Engineer: The target is a phage tail assembly protein from Roseobacteraceae, or one domain of it: MFNIIERPTFTRTVKVRVPKDDGVDEQDFKATFNAMDDDAFNGLGMMDIEGTKEFLRQAVVSLDDLTGADGKPIPYSEEIREAVFKLAYARVALMGAFHNGMMGALPGN

The starting binder is a nanobody: QLQLVESGGGLVQAGGSMRLSCAASRNIEFMAAGWHRQAPGKQRELVAKIFGELTSYADSVKGRFTISRDNTKNTVYLQMNSLKVEDTAVYYCAAFDFLSDELYWGQGTQVTVSS

A model of the two together, with the target as the first chain:
Amino acid sequence: MFNIIERPTFTRTVKVRVPKDDGVDEQDFKATFNAMDDDAFNGLGMMDIEGTKEFLRQAVVSLDDLTGADGKPIPYSEEIREAVFKLAYARVALMGAFHNGMMGALPGN
Amino acid sequence: QLQLVESGGGLVQAGGSMRLSCAASRNIEFMAAGWHRQAPGKQRELVAKIFGELTSYADSVKGRFTISRDNTKNTVYLQMNSLKVEDTAVYYCAAFDFLSDELYWGQGTQVTVSS
Repeated sequence: MFNIIERPTFTRTVKVRVPKDDGVDEQDFKATFNAMDDDAFNGLGMMDIEGTKEFLRQAVVSLDDLTGADGKPIPYSEEIREAVFKLAYARVALMGAFHNGMMGALPGN
Repeated sequence: QLQLVESGGGLVQAGGSMRLSCAASRNIEFMAAGWHRQAPGKQRELVAKIFGELTSYADSVKGRFTISRDNTKNTVYLQMNSLKVEDTAVYYCAAFDFLSDELYWGQGTQVTVSS
């Protein structure tokens, strides 16, 4: 049965490429996203940083498996969400994970 | 260091069709892409945008214009049908790079719709 009223959610491991002196360090966390449709997309700017953050605010249900500098878990909150969204390398990883999740029916994904 | 080059513009009669192409100098699959237009004396306005399979259109072009992309050719398209005189404008391709937070523009291509 296809439910046209509810937006489905999906969870992906988000692999973040953190810059380091000798290359990148790949770190990961979990993000749960809403599936977006064209109507939701139509209301979002997306052609600048603030538009990208607003897209992510609508698309992201939760971020999980986050840790602080001390390695201890950080629970999800709006404050932590916004701290993650300030990091360009985290934003690009989130956009990629969302894109690949929405494109999941494509061959070779 | 992204270059965008539009092509396909020109003169067309009202009611006609035209397809614009935007060739990117590198892969833009994971960027948001779009077409803007600027008519004489008007501000530049977003016409259509695409991210992945998500598309969105200005109300003035819904049902007449279709944005699409071919990632194997690094190209974004705008198929324009049922053209009206008010569609006359310079059309610009744009892409937003989520990593660098930079918005890139093409040089524009003129579309002129005659009655």

Where do they meet?

Analyst: On target helices bearing F41, F55 and R91 through M103, and the loop from L44 to D48. Every structure and outcome here is computed, not measured. Numbering is sequential along each chain, without an antibody scheme, and mutated positions are always the binder's.

Engineer: Take E to T at position 29, K to R at 49 and L to H at 54. E29 touches target H99, K49 hydrogen-bonds to the target backbone at F41, L44 and G45, and L54 lies against target M36, D37, F41 and F55. Does this help or harm?

Analyst: It harms predicted binding badly, and no reliable pose emerges. Arginine may fit poorly, or histidine may be too polar for that patch, but the mutations cannot be separated.

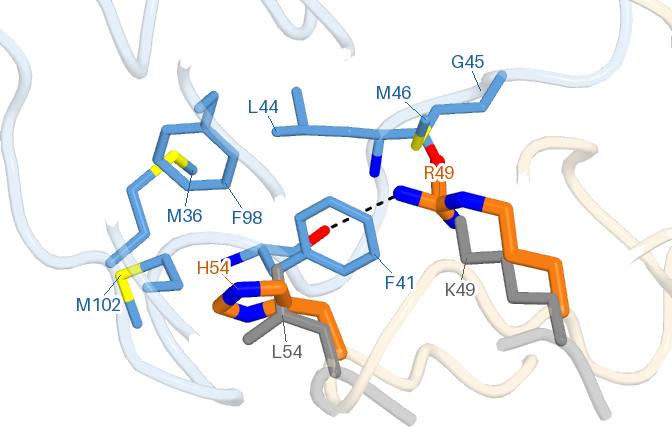
L to H at 54 and K to R at 49 near target M36, F41 and G45, with old side chains gray, new ones orange and target residues blue. Dashes in these pictures mark polar contacts in a single prediction; the text follows the consensus of the predictions, so the two can differ.

Engineer: What happens with E to T at position 29, T to N at 55 and S to G at 56? In CDR2, T55's backbone bonds to target D38, while S56 touches target F41 and bonds to N42.

Analyst: Predicted binding stays about level, so the start remains the current lead. N55 keeps the backbone bond, while T29 and G56 only graze the target. New bonds from binder K49 and Y57 to target N42 may compensate.

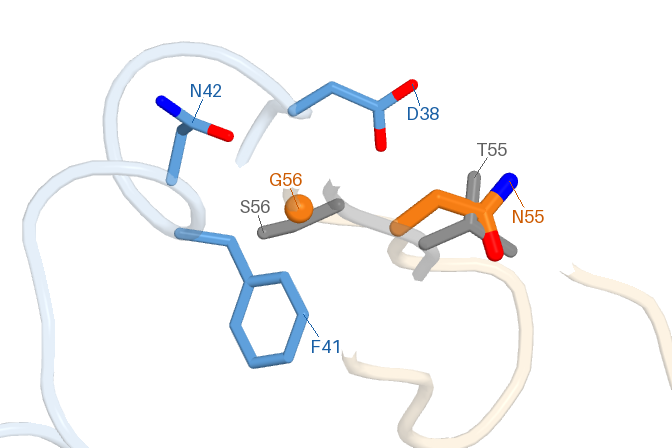
S to G at 56 and T to N at 55, beside target D38, F41 and N42.

Engineer: Y57 only brushes target N42. Would Y to L at position 57 give a firmer hold?

Analyst: No, the modelled hold is about as firm as before. Leucine is equally peripheral, suggesting the ring contributes little. Tyrosine stays.

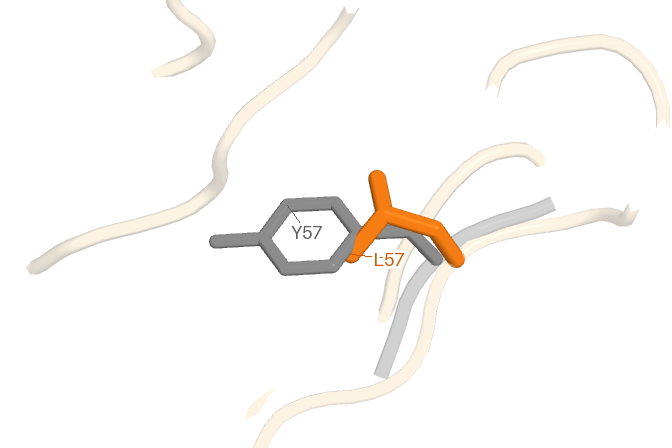
Y to L at 57, with no target residue close enough to draw.

Engineer: Is it neutral to combine A to S at position 32, I to M at 50 and S to T at 56? A32 rests on target M46, I50 skims F41, and S56 meets F41 and N42.

Analyst: No, it is predicted to be detrimental. S32 and T56 bond to the target backbone at M46 and N42, and M50 stays marginal. However, binder K49 loses its bond to target F41, and binder F98 leaves target V92. The substitutions may shift how the binder sits.

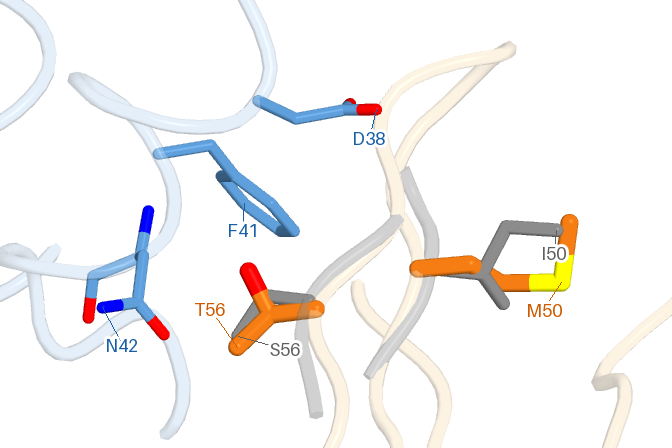
S to T at 56 and I to M at 50, near target D38, F41 and N42.

Engineer: In CDR3, D101 touches target I49 and forms a salt bridge with R91. Is D to E at position 101 an improvement?

Analyst: Yes, a predicted improvement, and it becomes the current lead. E101 keeps both contacts, and binder F30 gains target M95, though binder F98 and L99 leave target V92. The longer acid may reach R91 more comfortably.

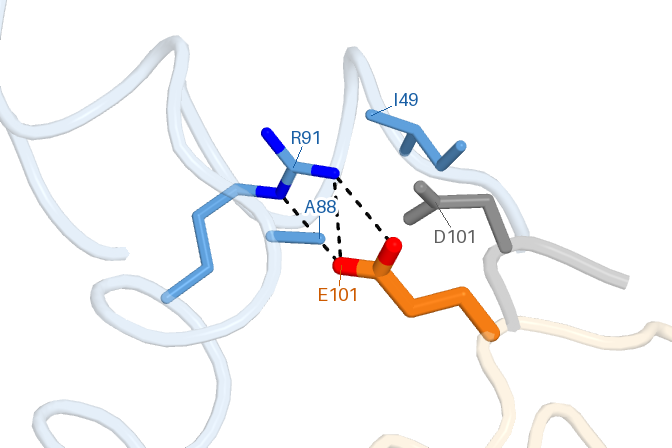
D to E at 101, with target I49, A88 and R91.

Engineer: Binder F96 lies across target M47, D48 and I49. Does F to L at position 96 undermine the current lead?

Analyst: Yes, it undermines predicted binding. Leucine retains M47 and D48 but misses I49, probably because it lacks the ring's reach.

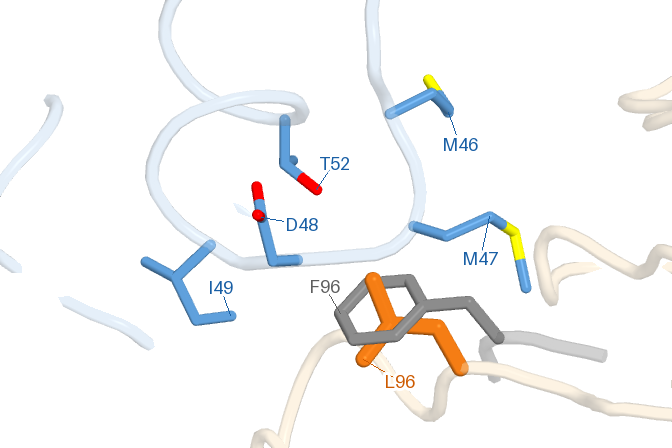
F to L at 96, against target M47, D48 and I49.

Engineer: Tell me plainly whether I to L at position 50, where isoleucine scarcely meets target F41, helps or harms.

Analyst: Neither, really, in the predictions, so it is not kept. Leucine is just as marginal, and binder F51 loses contact with target F98 at no evident cost.

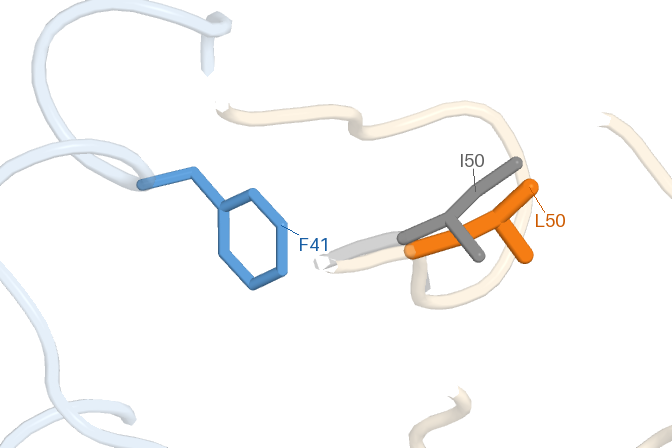
I to L at 50, near target F41.

Engineer: What happens with I to T at position 28, G to S at 52 and S to G at 56? Only S56 has steady partners, target F41 and N42.

Analyst: Binding is expected to improve, making this the current lead. S52 hydrogen-bonds to target H99, while T28 has no steady partner. G56 largely lets go, and binder K49 picks up target N42. The serine's bond is a plausible contributor, though this design does not isolate it.

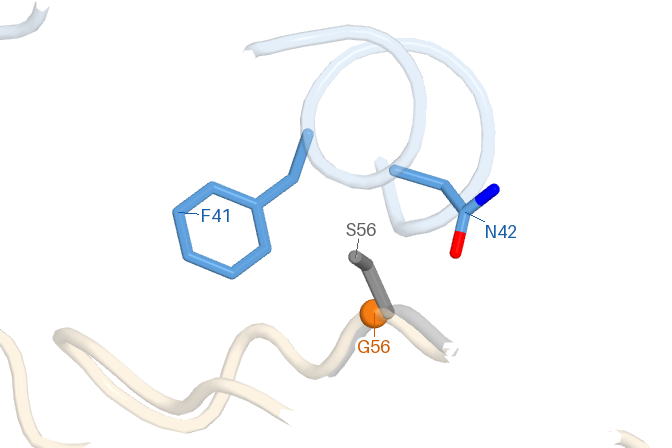
S to G at 56, beside target F41 and N42.

Engineer: Would the hold be firmer with F to L at position 30, S to A at 52 and E to I at 53? F30 covers target M95, G96 and H99, S52 bonds to H99, and E53 touches M103.

Analyst: No, it is modelled as less firm. L30 keeps only target H99, A52 rests on H99 and M103, and I53 reaches M102 and L106. These nonpolar contacts may not repay the lost hydrogen bond and ring packing.

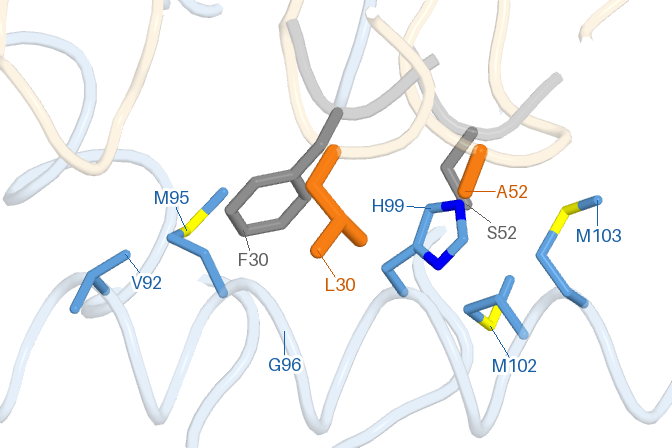
F to L at 30 and S to A at 52, along target M95, H99 and M103.

Engineer: Consider F to L at position 30, A to V at 33 and L to E at 99. F30 has those same partners, while A33 grazes target M47 and L99 grazes target V92. Is that neutral?

Analyst: No, it is computed to be beneficial, and all three enter the current lead. L30 contacts target M95 and G96, V33 has no steady contact, and binder L54 gains target F98. E99 settles against target V92, perhaps using its carbon stem while the charge stays exposed. No single mutation can take the credit.

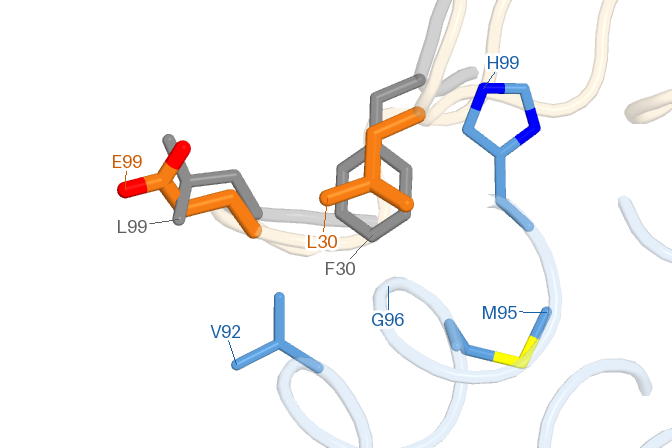
F to L at 30 and L to E at 99, with target V92, M95 and G96.

Engineer: Is a design with S to N at position 52, G to D at 56 and E to D at 101 an improvement? S52 bonds to target H99, G56 skims F41 and N42, and E101 meets I49 and R91.

Analyst: No, it is a predicted step backward. N52 still bonds to target H99, D56 bonds to target G43's backbone, and D101 keeps its partners. But binder K49 and Y57 lose contacts with target N42, and binder F51 leaves H99. Crowding at 56 or the shorter acid at 101 could be responsible.

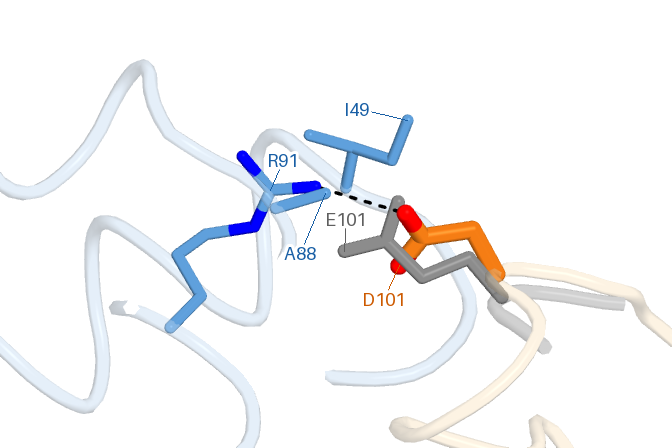
E to D at 101, with target I49, A88 and R91.

Engineer: Do S to K at position 52, T to P at 55 and E to D at 99 undermine the current lead? S52 bonds to target H99, T55 now brushes F41, and E99 rests on V92.

Analyst: Yes, predicted binding suffers greatly. K52 still bonds to H99, but P55 and D99 hardly reach the target, and binder L30, K49 and F51 each lose some packing. Proline may distort CDR2, and aspartate may be too short for V92.

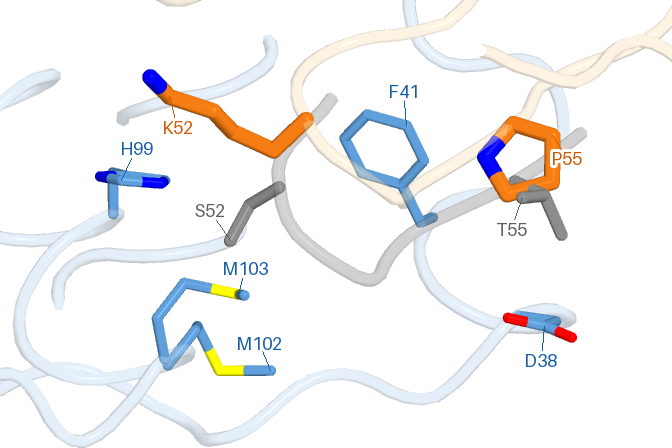
S to K at 52 and T to P at 55, near target D38, F41 and H99.

Engineer: Do T to I at position 55, Y to Q at 57 and F to D at 96 help or harm? T55 skims target F41, Y57's backbone bonds to N42, and F96 spans M47 to I49.

Analyst: They harm modelled binding severely. I55 and Q57 make backbone bonds to target D38 and N42. D96 touches target M47 and bonds to D48's backbone, but loses I49. Putting a charge on this largely nonpolar patch, beside another acid, is probably costly.

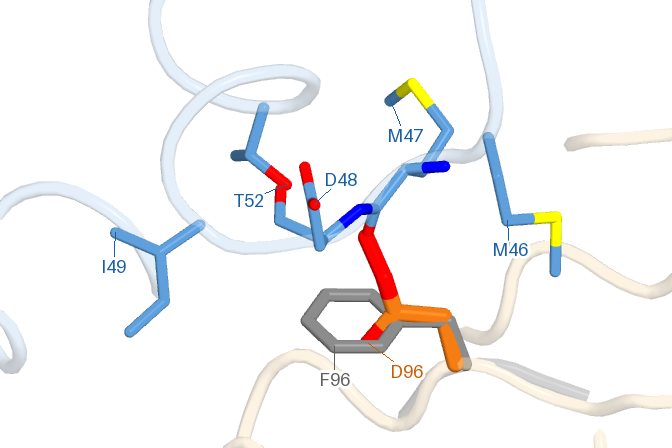
F to D at 96, against target M47, D48 and I49.

Engineer: What happens with S to G at position 52 alone, where serine bonds to target H99?

Analyst: Predicted binding deteriorates. Glycine merely grazes target H99 and M103. This isolates the serine's value, which likely comes from its hydrogen bond.

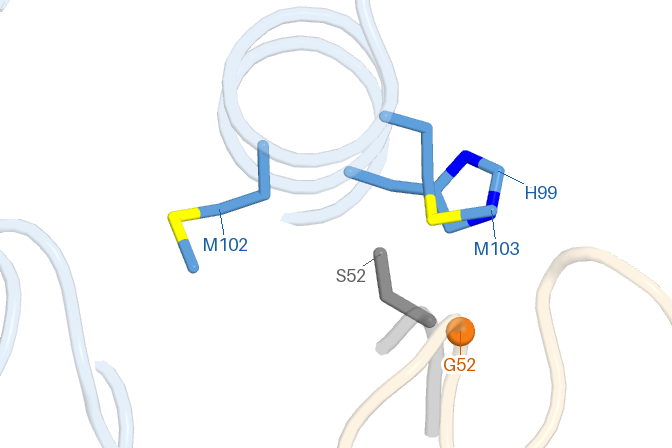
S to G at 52, with target H99, M102 and M103.

Engineer: Would G to Y at position 34, S to G at 52 and G to S at 56 tighten the hold? G34 brushes target M47, S52 bonds to H99, and G56 skims F41 and N42.

Analyst: No, the computed hold is looser. Y34 lies on target M47 and bonds to the backbone of G45 and M46, while S56 bonds to N42. Yet the H99 bond goes, binder Y57 loses target N42, and binder F96 loses target I49. Removing S52 could be explanation enough.

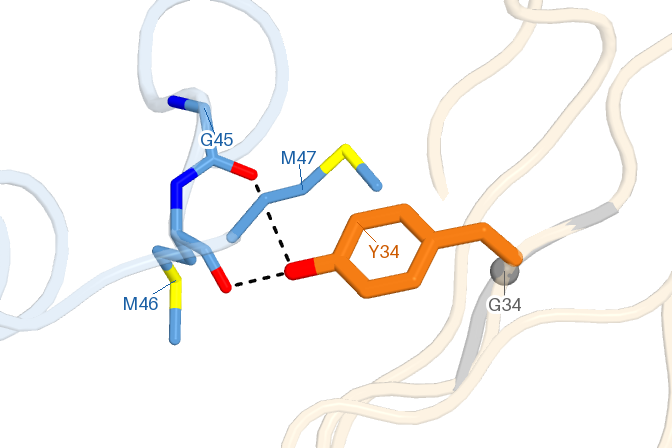
G to Y at 34, beside target G45, M46 and M47.

Engineer: Is F to V at position 96, where the ring covers target M47, D48 and I49, neutral?

Analyst: No, it is predicted to be strongly detrimental. Valine reaches only M47, and binder L30 and F51 lose target M95 and H99 respectively. Together with the leucine result, this suggests the position needs a broad side chain.

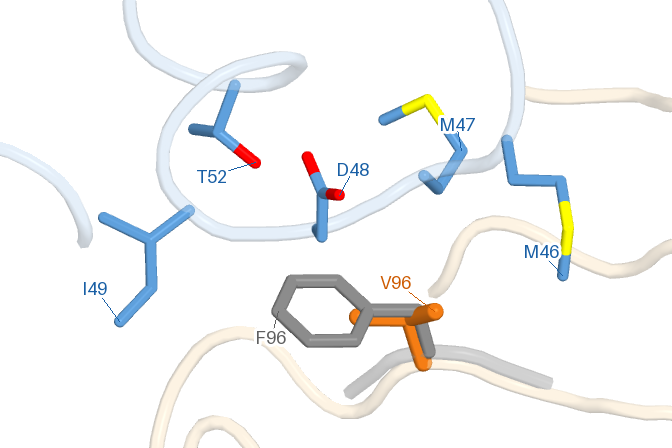
F to V at 96, against target M47, D48 and I49.

Engineer: Do G to A at position 34, F to Y at 51 and F to L at 98 improve on the current lead? G34 grazes target M47. F51 sits among target F41, M46, F55, M95, F98 and H99, and binder F98 covers target M46, T52 and M95.

Analyst: No, the prediction is a large step backward. A34 meets target M47, and Y51 bonds to target M95's backbone but leaves H99. L98 keeps only M95. Burying a hydroxyl and removing a ring could each hurt in such oily surroundings.

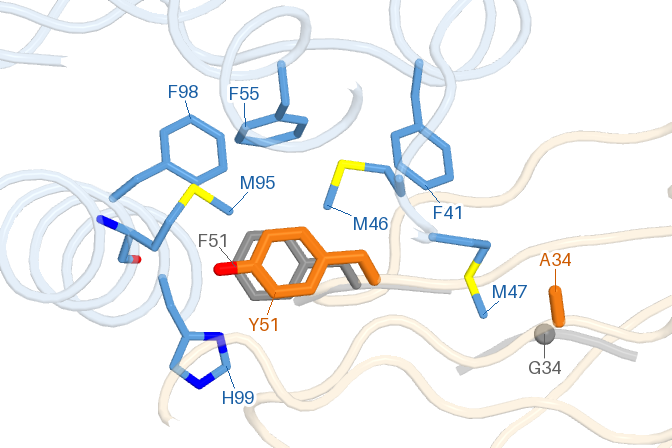
F to Y at 51 and G to A at 34, among target F41, M46, M47, F55 and M95.

Engineer: E53 now leans on target M102. Does E to T at position 53 undermine the current lead?

Analyst: No, it keeps pace in the predictions, without replacing it. T53 touches target M102 and L106, and packing against target H99 passes from binder F51 to S52. The charge seems dispensable.

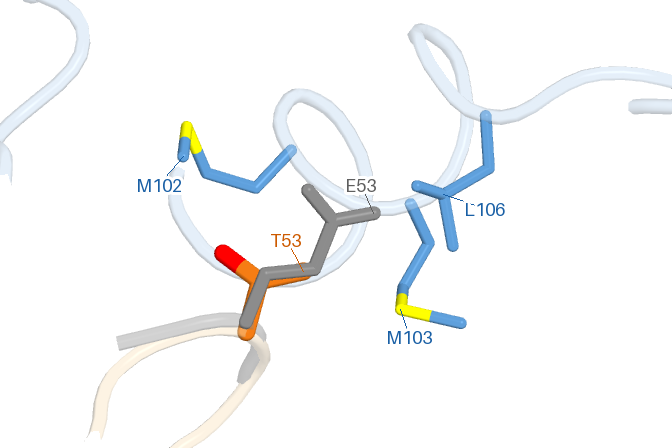
E to T at 53, with target M102, M103 and L106.

Engineer: Do A to D at position 32, S to Y at 52 and A to Y at 95 help or harm? A32 rests on target M46, S52 bonds to H99, and A95 skims M47.

Analyst: They harm predicted binding greatly. D32 trades target M46 for M47, and Y95 remains marginal. Y52 spreads from target H99 to L106, bonding to M102's backbone instead of H99. A charge beside the methionines or crowding from the tyrosines may outweigh the added contacts.

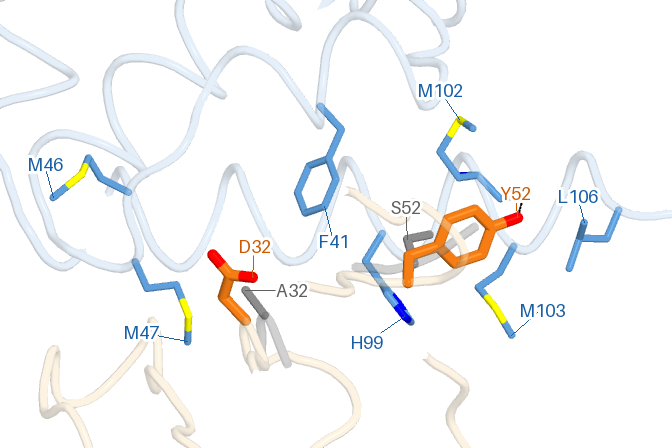
S to Y at 52 and A to D at 32, near target M46, M47, H99 and M102.

Engineer: Which design is best overall?

Analyst: The one carrying I to T at position 28, F to L at 30, A to V at 33, G to S at 52, S to G at 56, L to E at 99 and D to E at 101. It is predicted to bind far better than the start, with a confidently modelled interface: QLQLVESGGGLVQAGGSMRLSCAASRNTELMAVGWHRQAPGKQRELVAKIFSELTGYADSVKGRFTISRDNTKNTVYLQMNSLKVEDTAVYYCAAFDFESEELYWGQGTQVTVSS

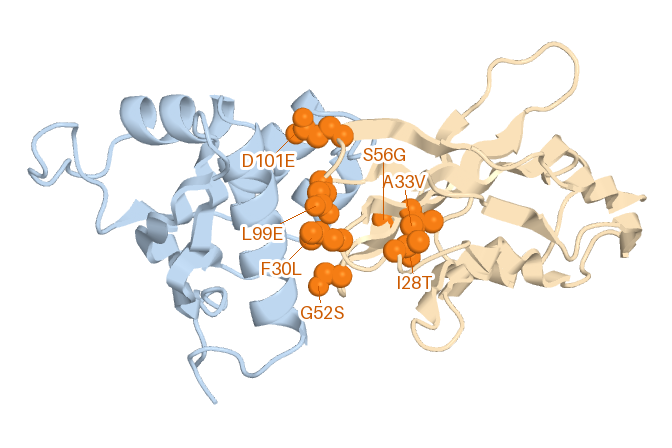
The final complex, with the target pale blue, the binder pale orange and side chains that differ from the start as orange spheres.

Engineer: What does this target want from a binder?

Analyst: The predictions favor phenylalanines against its methionine-rich surface. The case is clearest for binder F96 over target M47 to I49. Binder F51, F98 and L54 supply further nonpolar packing, and K49 bonds to the target backbone, though these change only alongside other mutations.

Around that core, they favor a small hydrogen-bonding serine at 52 for target H99, and glutamate over aspartate at 101 for target R91. L30, G56 and E99 belong to favorable combinations, while positions 50, 53 and 57 tolerate the single substitutions tried.

They disfavor shrinking F96 or removing S52's side chain and, less certainly, acids at 32 or 96 and proline at 55. Extra hydrogen bonds do not reliably improve predicted binding when existing packing is lost.